The target is a DUF222 domain-containing protein from Mycobacteriaceae.

Target sequence: MVLDLQRSIGNAAASQLLTQPTESPRSSPTSHGGGPSVSLHGDTSAEYDGGISNWAPRSMKRAKSCTDCPDDNPCLHAVGTFKVTYNAKVTIRMPDVPDGLTECQQRRVRAFLRDVLRPHENEHARRFRTYNGTTTHPIDFTGCGTAALQEHLQGIHDTEEAQRHSDADALSAAIDPFNKPIDLDCDS

Starting binder: KYNIFDYPPVIKKADEDEAELILEFVKNNFSKEAFKSILEEIRKHSGFSDEYIDELEKKIEERFEKR

The predicted pose of the binder on its target:
């Protein structure tokens, strides 16, 4: 049975490795006809946490199968489970209704923001959130000391995080550029 | 690098190498507070004497200082 030390006893410095804000390209409506021209830009950004690692050893024992380990890093055999949990914090920033519009134009801008721009920004957020999840890696490692084990686990983490980060950014970027017209000709 | 270390609840006295390797890994990769917490879990659950645990802690501290 594995002792449940769910509490983070952890290395807070390690959990801060790869927090990086990512902003989507802006989205703009285009006005038509004899009405005023407005430019409205939404912004969706992601802060990736870089992955929070959990190491759960079932066995960590000295071994004899290594060759030429240094005295201060004797051969070890480690078996257990390595998990990484990823979370993206996503922020959507919607534009305000511009000044100087008539009441009809304001209603049309509010409807556009509600029905067109917000859903687009929500799709950016959904795509950024594909970063989220927990991965599980069975570990059966033999090497020279706990330093070698650390490097092995770090390599798994870093490779996986980089791919998840890149994939989420690419999915969000794929729905831009986004340009939709907005009809502000309320004289009809 | 690692925020959570799950430790087996019991280390029997015959598992002295395991206790040493686990504590060394924690010392190298986690905070001082995490090391003390895991050391206390081993003390409570392992069947090792307080004297042995104190000696093990000192051994690992000396090894860590040398690096």
């Amino acid at each position: 049975m594995v002792l449940d030390l769910q509490r983070s006893i952890g290395n807070a410095a390690a959990s801060q490795l790869l927090t990086q804000p990512t902003e989507s390209p802006r989205s703009s409506p285009t006005s038509h006809g004899g009405g005023p021209s407005v430019s409205l830009h939404g912004d969706t950004s992601a802060e990736y946490d870089g992955g929070i690692s959990n190491w759960a050893p079932r066995s960590m024992k000295r071994a004899k199968s290594c060759t030429d380990c240094p005295d201060d890093n004797p051969c070890l055999h480690a078996v257990g489970t390595f998990k990484v949990t990823y979370n993206a914090k996503v922020t959507i920033r919607m534009p305000d209704v511009p000044d100087g519009l008539t009441e009809c134009q304001q209603r049309r801008v509010r409807a556009f923001l509600r029905d067109v721009l917000r859903p687009h920004e929500n799709e950016h957020a959904r795509r950024f959130r594909t970063y989220n999840g927990t991965t599980t890696h069975p570990i059966d490692f033999t090497g020279c000391g706990t330093a070698a084990l650390q490097e092995h686990l770090q390599g798994i983490h870093d490779t996986e995080e980089a791919q998840r980060h890149s994939d989420a950014d690419a999915l969000s970027a794929a729905i831009d550029p986004f340009n939709k017209p907005i009809d502000l000709d309320c004289d009809s | 690098k690692y925020n959570i270390f799950d430790y087996p609840p019991v280390i029997k006295k015959a598992d002295e190498d395991e206790a040493e390797l686990i504590l060394e890994f924690v010392k190298n990769n986690f905070s001082k507070e995490a090391f003390k917490s895991i050391l206390e879990e081993i003390r409570k659950h392992s069947g090792f004497s307080d004297e042995y645990i104190d000696e093990l802690e000192k051994k690992i501290e000396e090894r860590f200082e040398k690096r």

All structures here were modeled rather than measured, so every effect on binding is a prediction.

## Design 1: positions 3 and 29

Changing the binder's asparagine 3 to phenylalanine and asparagine 29 to threonine gave a predicted gain. Asn3, on the binder's strand, had only grazed the target. In a shifted pose, Phe3 packed against target Trp55, Phe82 and Leu153, a hydrophobic patch suited to an aromatic ring. Thr29, in the first helix, kept the contact with target Gln150. The ring was the likelier contributor, though neither replacement was tried alone. This became the working design.

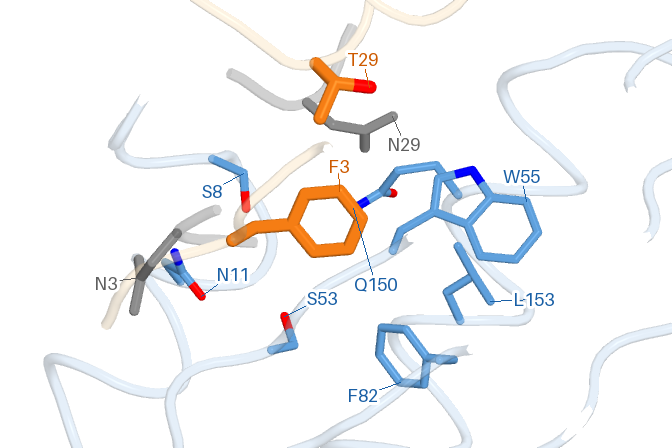
Asparagine 3 to phenylalanine and asparagine 29 to threonine, with old side chains gray, new ones orange, and target residues including Trp55, Phe82, Gln150 and Leu153 blue. Only one of the repeated predictions is pictured each time, with dashes for its possible hydrogen bonds; the text follows the consensus of the predictions, so the two can differ.

## Design 2: positions 1 and 34

Replacing lysine 1 with isoleucine and alanine 34 with phenylalanine brought a predicted loss. Binder Lys1 had brushed the target, while Ala34, in the second helix, had rested against target Gln6. A ring may have crowded that spot, but the variant could not be placed reliably, leaving the cause uncertain. Both replacements were dropped.

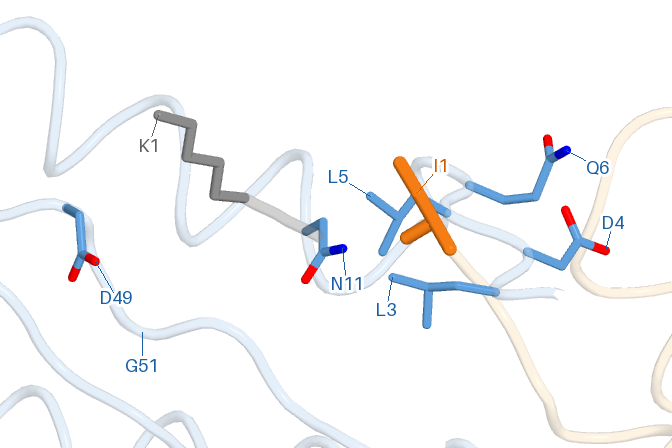
Lysine 1 to isoleucine, overlaid on the earlier pose near target Gln6, Asp49 and Gly51.

## Design 3: positions 6 and 67

Aspartate 6 to valine, with arginine 67 to lysine, produced a predicted loss. Binder Asp6, just beyond the strand, had made a backbone hydrogen bond to target Trp55 and touched Ala56; Val6 met target Val2 instead. The binder's terminal residue went from no steady contact to grazing target Asp72. Losing the backbone pairing may have mattered most, and the working design stood.

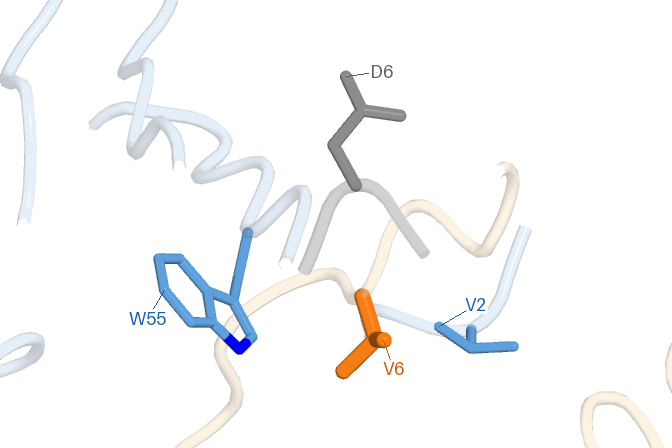
Aspartate 6 to valine near target Val2 and Trp55, with the old binder overlaid on the new pose.

## Design 4: positions 4 and 25

Isoleucine 4 to proline and phenylalanine 25 to isoleucine together caused a large predicted loss, with no dependable pose. Binder Ile4 had paired its backbone with target Ser53 and Trp55, and proline lacks the amide hydrogen such pairing uses. Binder Phe25, in the first helix, had covered target Trp55, Met60 and Leu149, which isoleucine might not span. Either could have been responsible, and neither was kept.

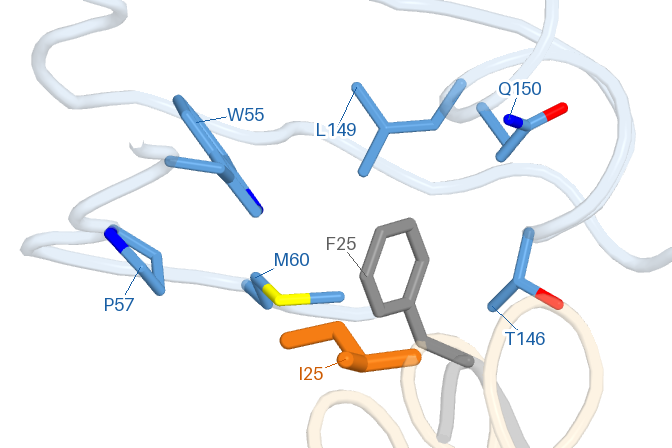
Phenylalanine 25 to isoleucine, overlaid on the earlier pose among target Trp55, Met60, Thr146, Leu149 and Gln150.

## Design 5: positions 1 and 2

A predicted gain followed from lysine 1 to glycine and tyrosine 2 to arginine. Where Lys1 had touched only lightly, binder Gly1 formed a backbone hydrogen bond with target Asp49. Binder Arg2 retained tyrosine's contacts with target Ile52 and Ser53, adding a backbone bond to Gly51 and a salt bridge to Asp4. The pair seemed to extend the strand pairing, perhaps helped by glycine's flexibility, and both entered the working design.

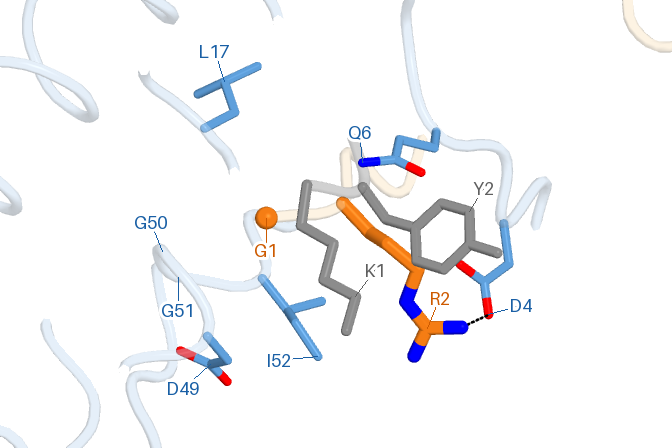
Tyrosine 2 to arginine and lysine 1 to glycine beside target Asp4, Asp49, Gly51 and Ile52.

## Design 6: position 5

On its own, phenylalanine 5 to proline led to a large predicted loss. Binder Phe5 had packed on target Trp55 and Pro57 and bonded through its backbone to Leu3. Pro5 held no steady contact, the pose moved, and the binder's bonds to target Asp49 and Gly51 vanished. Proline probably disrupted the strand as well as removing the aromatic surface, and it was discarded.

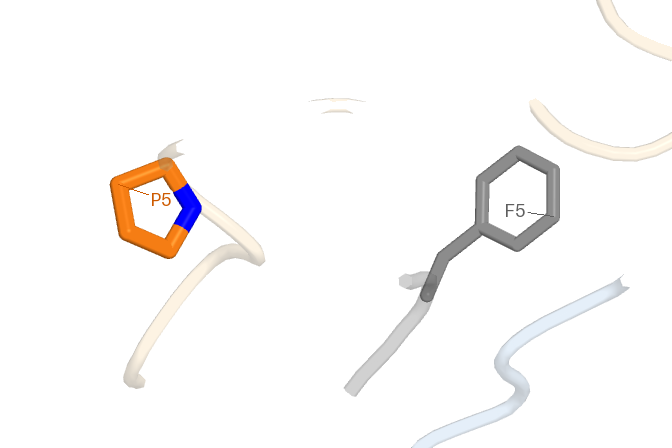
Phenylalanine 5 to proline, with the old binder overlaid on the new pose and no target residue close enough to draw.

## Design 7: positions 32 and 38

Lysine 32 to tyrosine and isoleucine 38 to alanine, both in the second helix, yielded a predicted gain. Binder position 32 had no steady target contact before or after, and Ala38 gave up isoleucine's packing on target Leu3. Binder Glu18 recovered a hydrogen bond to the backbone of target Met60, but the contacts offered no clear explanation. Both replacements were carried forward.

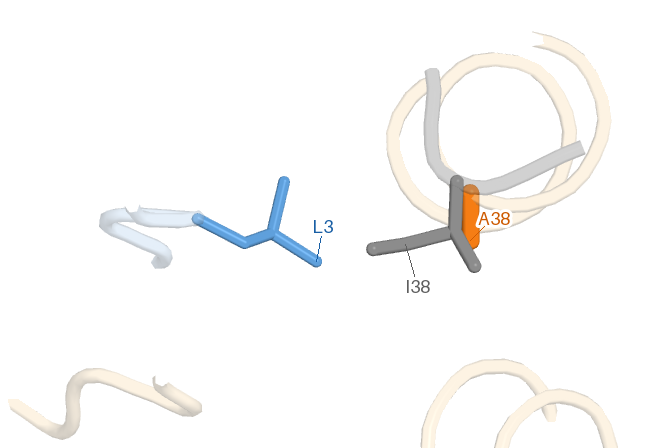
Isoleucine 38 to alanine near target Leu3.

## Design 8: position 21

The single replacement of leucine 21 with phenylalanine delivered a predicted gain. Binder Leu21, in the first helix, had packed against target Met60, Lys61, Arg62 and Leu76. Phe21 kept those neighbors and also reached target Pro74 and Thr146, suggesting that the larger ring filled the site better. Although binder Glu20 lost its salt bridge to target Arg62, this became the working design.

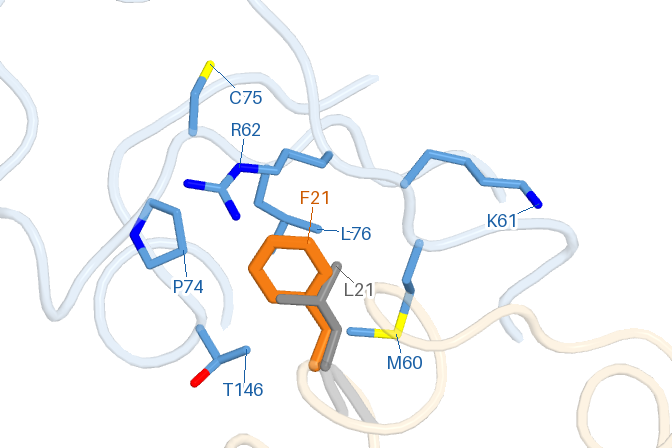
Leucine 21 to phenylalanine among target Met60, Lys61, Arg62, Pro74, Leu76 and Thr146.

## Design 9: positions 47 and 61

Glycine 47 to lysine and glutamate 61 to glycine left predicted binding essentially unchanged. These binder positions, in a loop and the third helix, had no steady target contact in either form. Contacts between the binder's tail end and target Asp72 disappeared with little apparent cost. The working design stayed as it was.

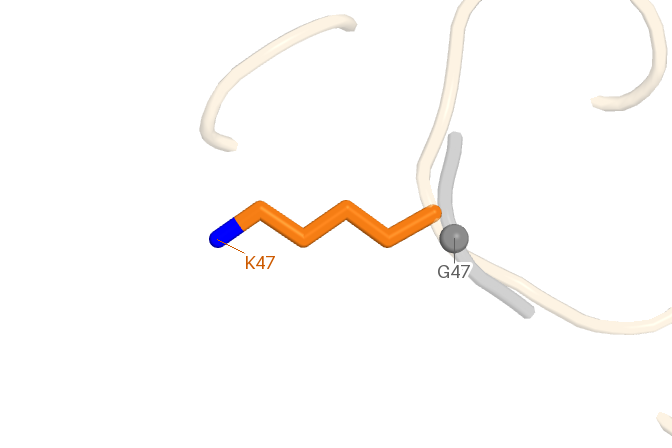
Glycine 47 to lysine, with no target residue close enough to draw.

## Design 10: positions 30 and 41

With phenylalanine 30 changed to tyrosine and glutamate 41 to leucine, the predicted loss was large. Binder Phe30, in a loop, had packed on target Leu3, whereas Tyr30 hydrogen-bonded to the backbone of target Trp55. The pose shifted and binder Gly1 lost its backbone bonds. The added hydroxyl may have competed with the strand pairing, though position 41, without steady target contact, could have acted through the fold. Neither replacement was retained.

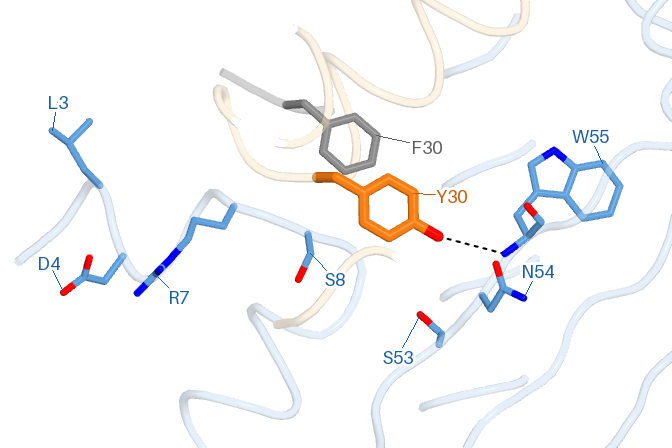
Phenylalanine 30 to tyrosine near target Leu3, Ser53, Asn54 and Trp55.

## Design 11: positions 10 and 12

Valine 10 to isoleucine and lysine 12 to glutamate, in the loop after the strand, combined for a predicted gain. Binder Ile10 packed on target Pro57 and Arg58 as valine had, and position 12 remained without steady contact. A snugger fit or a charge better matched to target Arg58 and Lys61 was plausible, but the contacts established neither. Both joined the working design.

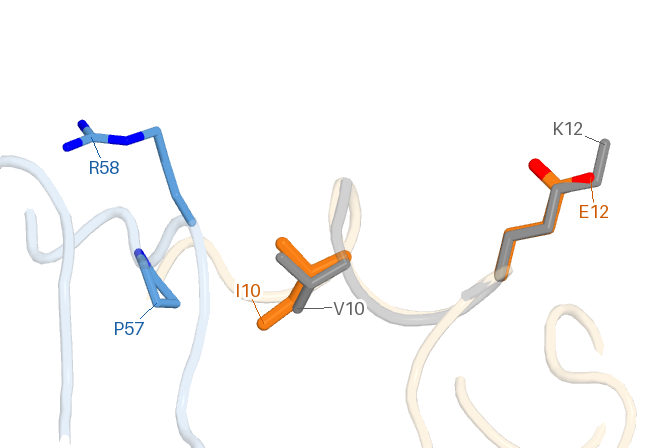
Valine 10 to isoleucine and lysine 12 to glutamate, shown with target Pro57 and Arg58.

## Design 12: positions 8 and 22

Proline 8 to glutamate and isoleucine 22 to valine made no appreciable predicted difference. Binder Glu8 traded proline's faint contact with target Leu3 for packing on Met1, while Val22, like isoleucine, only skimmed target Met60. Both positions appeared peripheral, and the pair was not adopted.

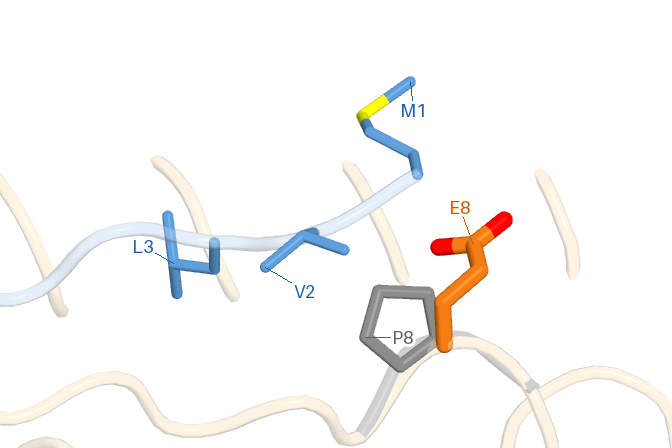
Proline 8 to glutamate near target Met1, Val2 and Leu3.

## Design 13: positions 22 and 63

Pairing isoleucine 22 to valine with arginine 63 to leucine resulted in a large predicted loss. Binder Val22 again skimmed target Met60, while Leu63, in the third helix, lost arginine's contact with target Asp72. The pose moved, separating binder Arg2 from target Ser53 and binder Phe3 from target Trp55. Valine's earlier tolerance cast suspicion on Leu63, yet design 9 had lost the Asp72 contact harmlessly, so that alone was an unlikely explanation. The working design was retained.

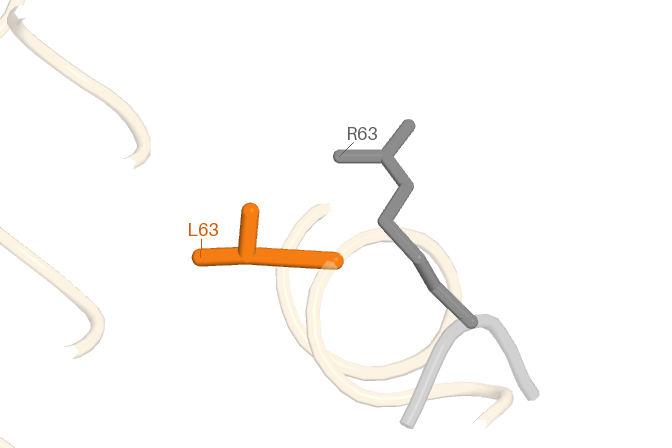
Arginine 63 to leucine, with the old binder overlaid on the new pose and no target residue within drawing range.

## Design 14: positions 2 and 67

Predicted binding held roughly steady after arginine 2 to leucine and arginine 67 to threonine. In a shifted pose, binder Leu2 preserved the packing on target Ile52 and the backbone bond to Ser53, suggesting that position 2 did not need a charge. Binder Thr67 lost arginine's salt bridge to target Asp72, while new backbone bonds appeared elsewhere. Neither replacement was carried forward.

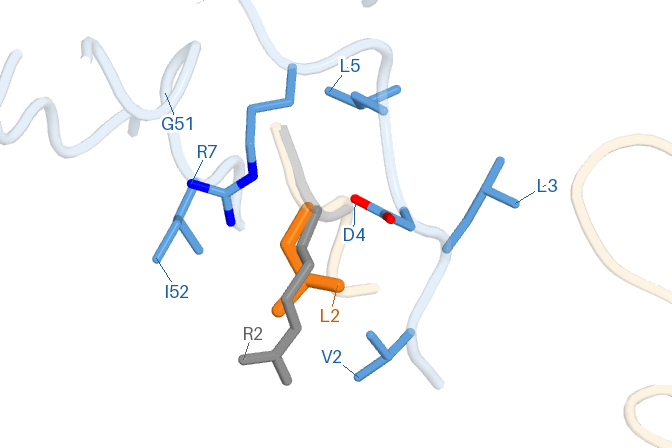
Arginine 2 to leucine near target Val2, Asp4, Gly51 and Ile52.

## Design 15: positions 29 and 41

Threonine 29 to valine and glutamate 41 to asparagine came out as a predicted loss. Binder Val29 still packed on target Gln150 and also touched Met1, while position 41 again made no steady contact. The pose shifted and binder Asn28 left target Ala147. These contacts did not settle which replacement hurt, and both were set aside.

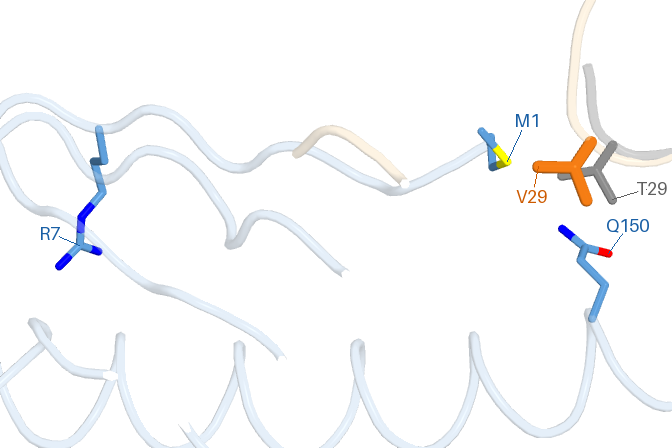
Threonine 29 to valine near target Met1, Arg7 and Gln150.

## What the target wants

Design 11 was the best overall, with a confidently modeled interface and a large predicted gain over the start. It carried the new binder residues Gly1, Arg2, Phe3, Ile10, Glu12, Phe21, Thr29, Tyr32 and Ala38.

Final binder: GRFIFDYPPIIEKADEDEAEFILEFVKNTFSYEAFKSALEEIRKHSGFSDEYIDELEKKIEERFEKR

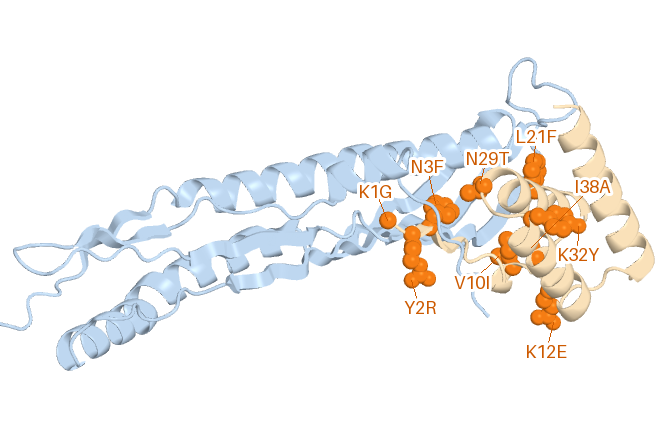
The final complex, with the target pale blue, the binder pale orange, and side chains that differ from the start as orange spheres.

The predictions favor a binder whose residues 2 to 6 pair through their backbone with target Ser53 and Trp55. They also favor phenylalanines at binder positions 3, 5 and 25 around target Trp55, and another at position 21 between target Met60, Pro74 and Leu76. Around that core, the preferred design placed aliphatic Ile10 against target Pro57 and small, polar Thr29 against target Gln150, while its acidic Asp15, Asp17 and Glu18 met target Lys61 and Arg62.

The models argue against proline in the binder's strand, most clearly at position 5. On weaker evidence from paired replacements, they discourage shrinking binder Phe25, enlarging Ala34, adding a hydroxyl to Phe30, or making Asp6 or Arg63 hydrophobic.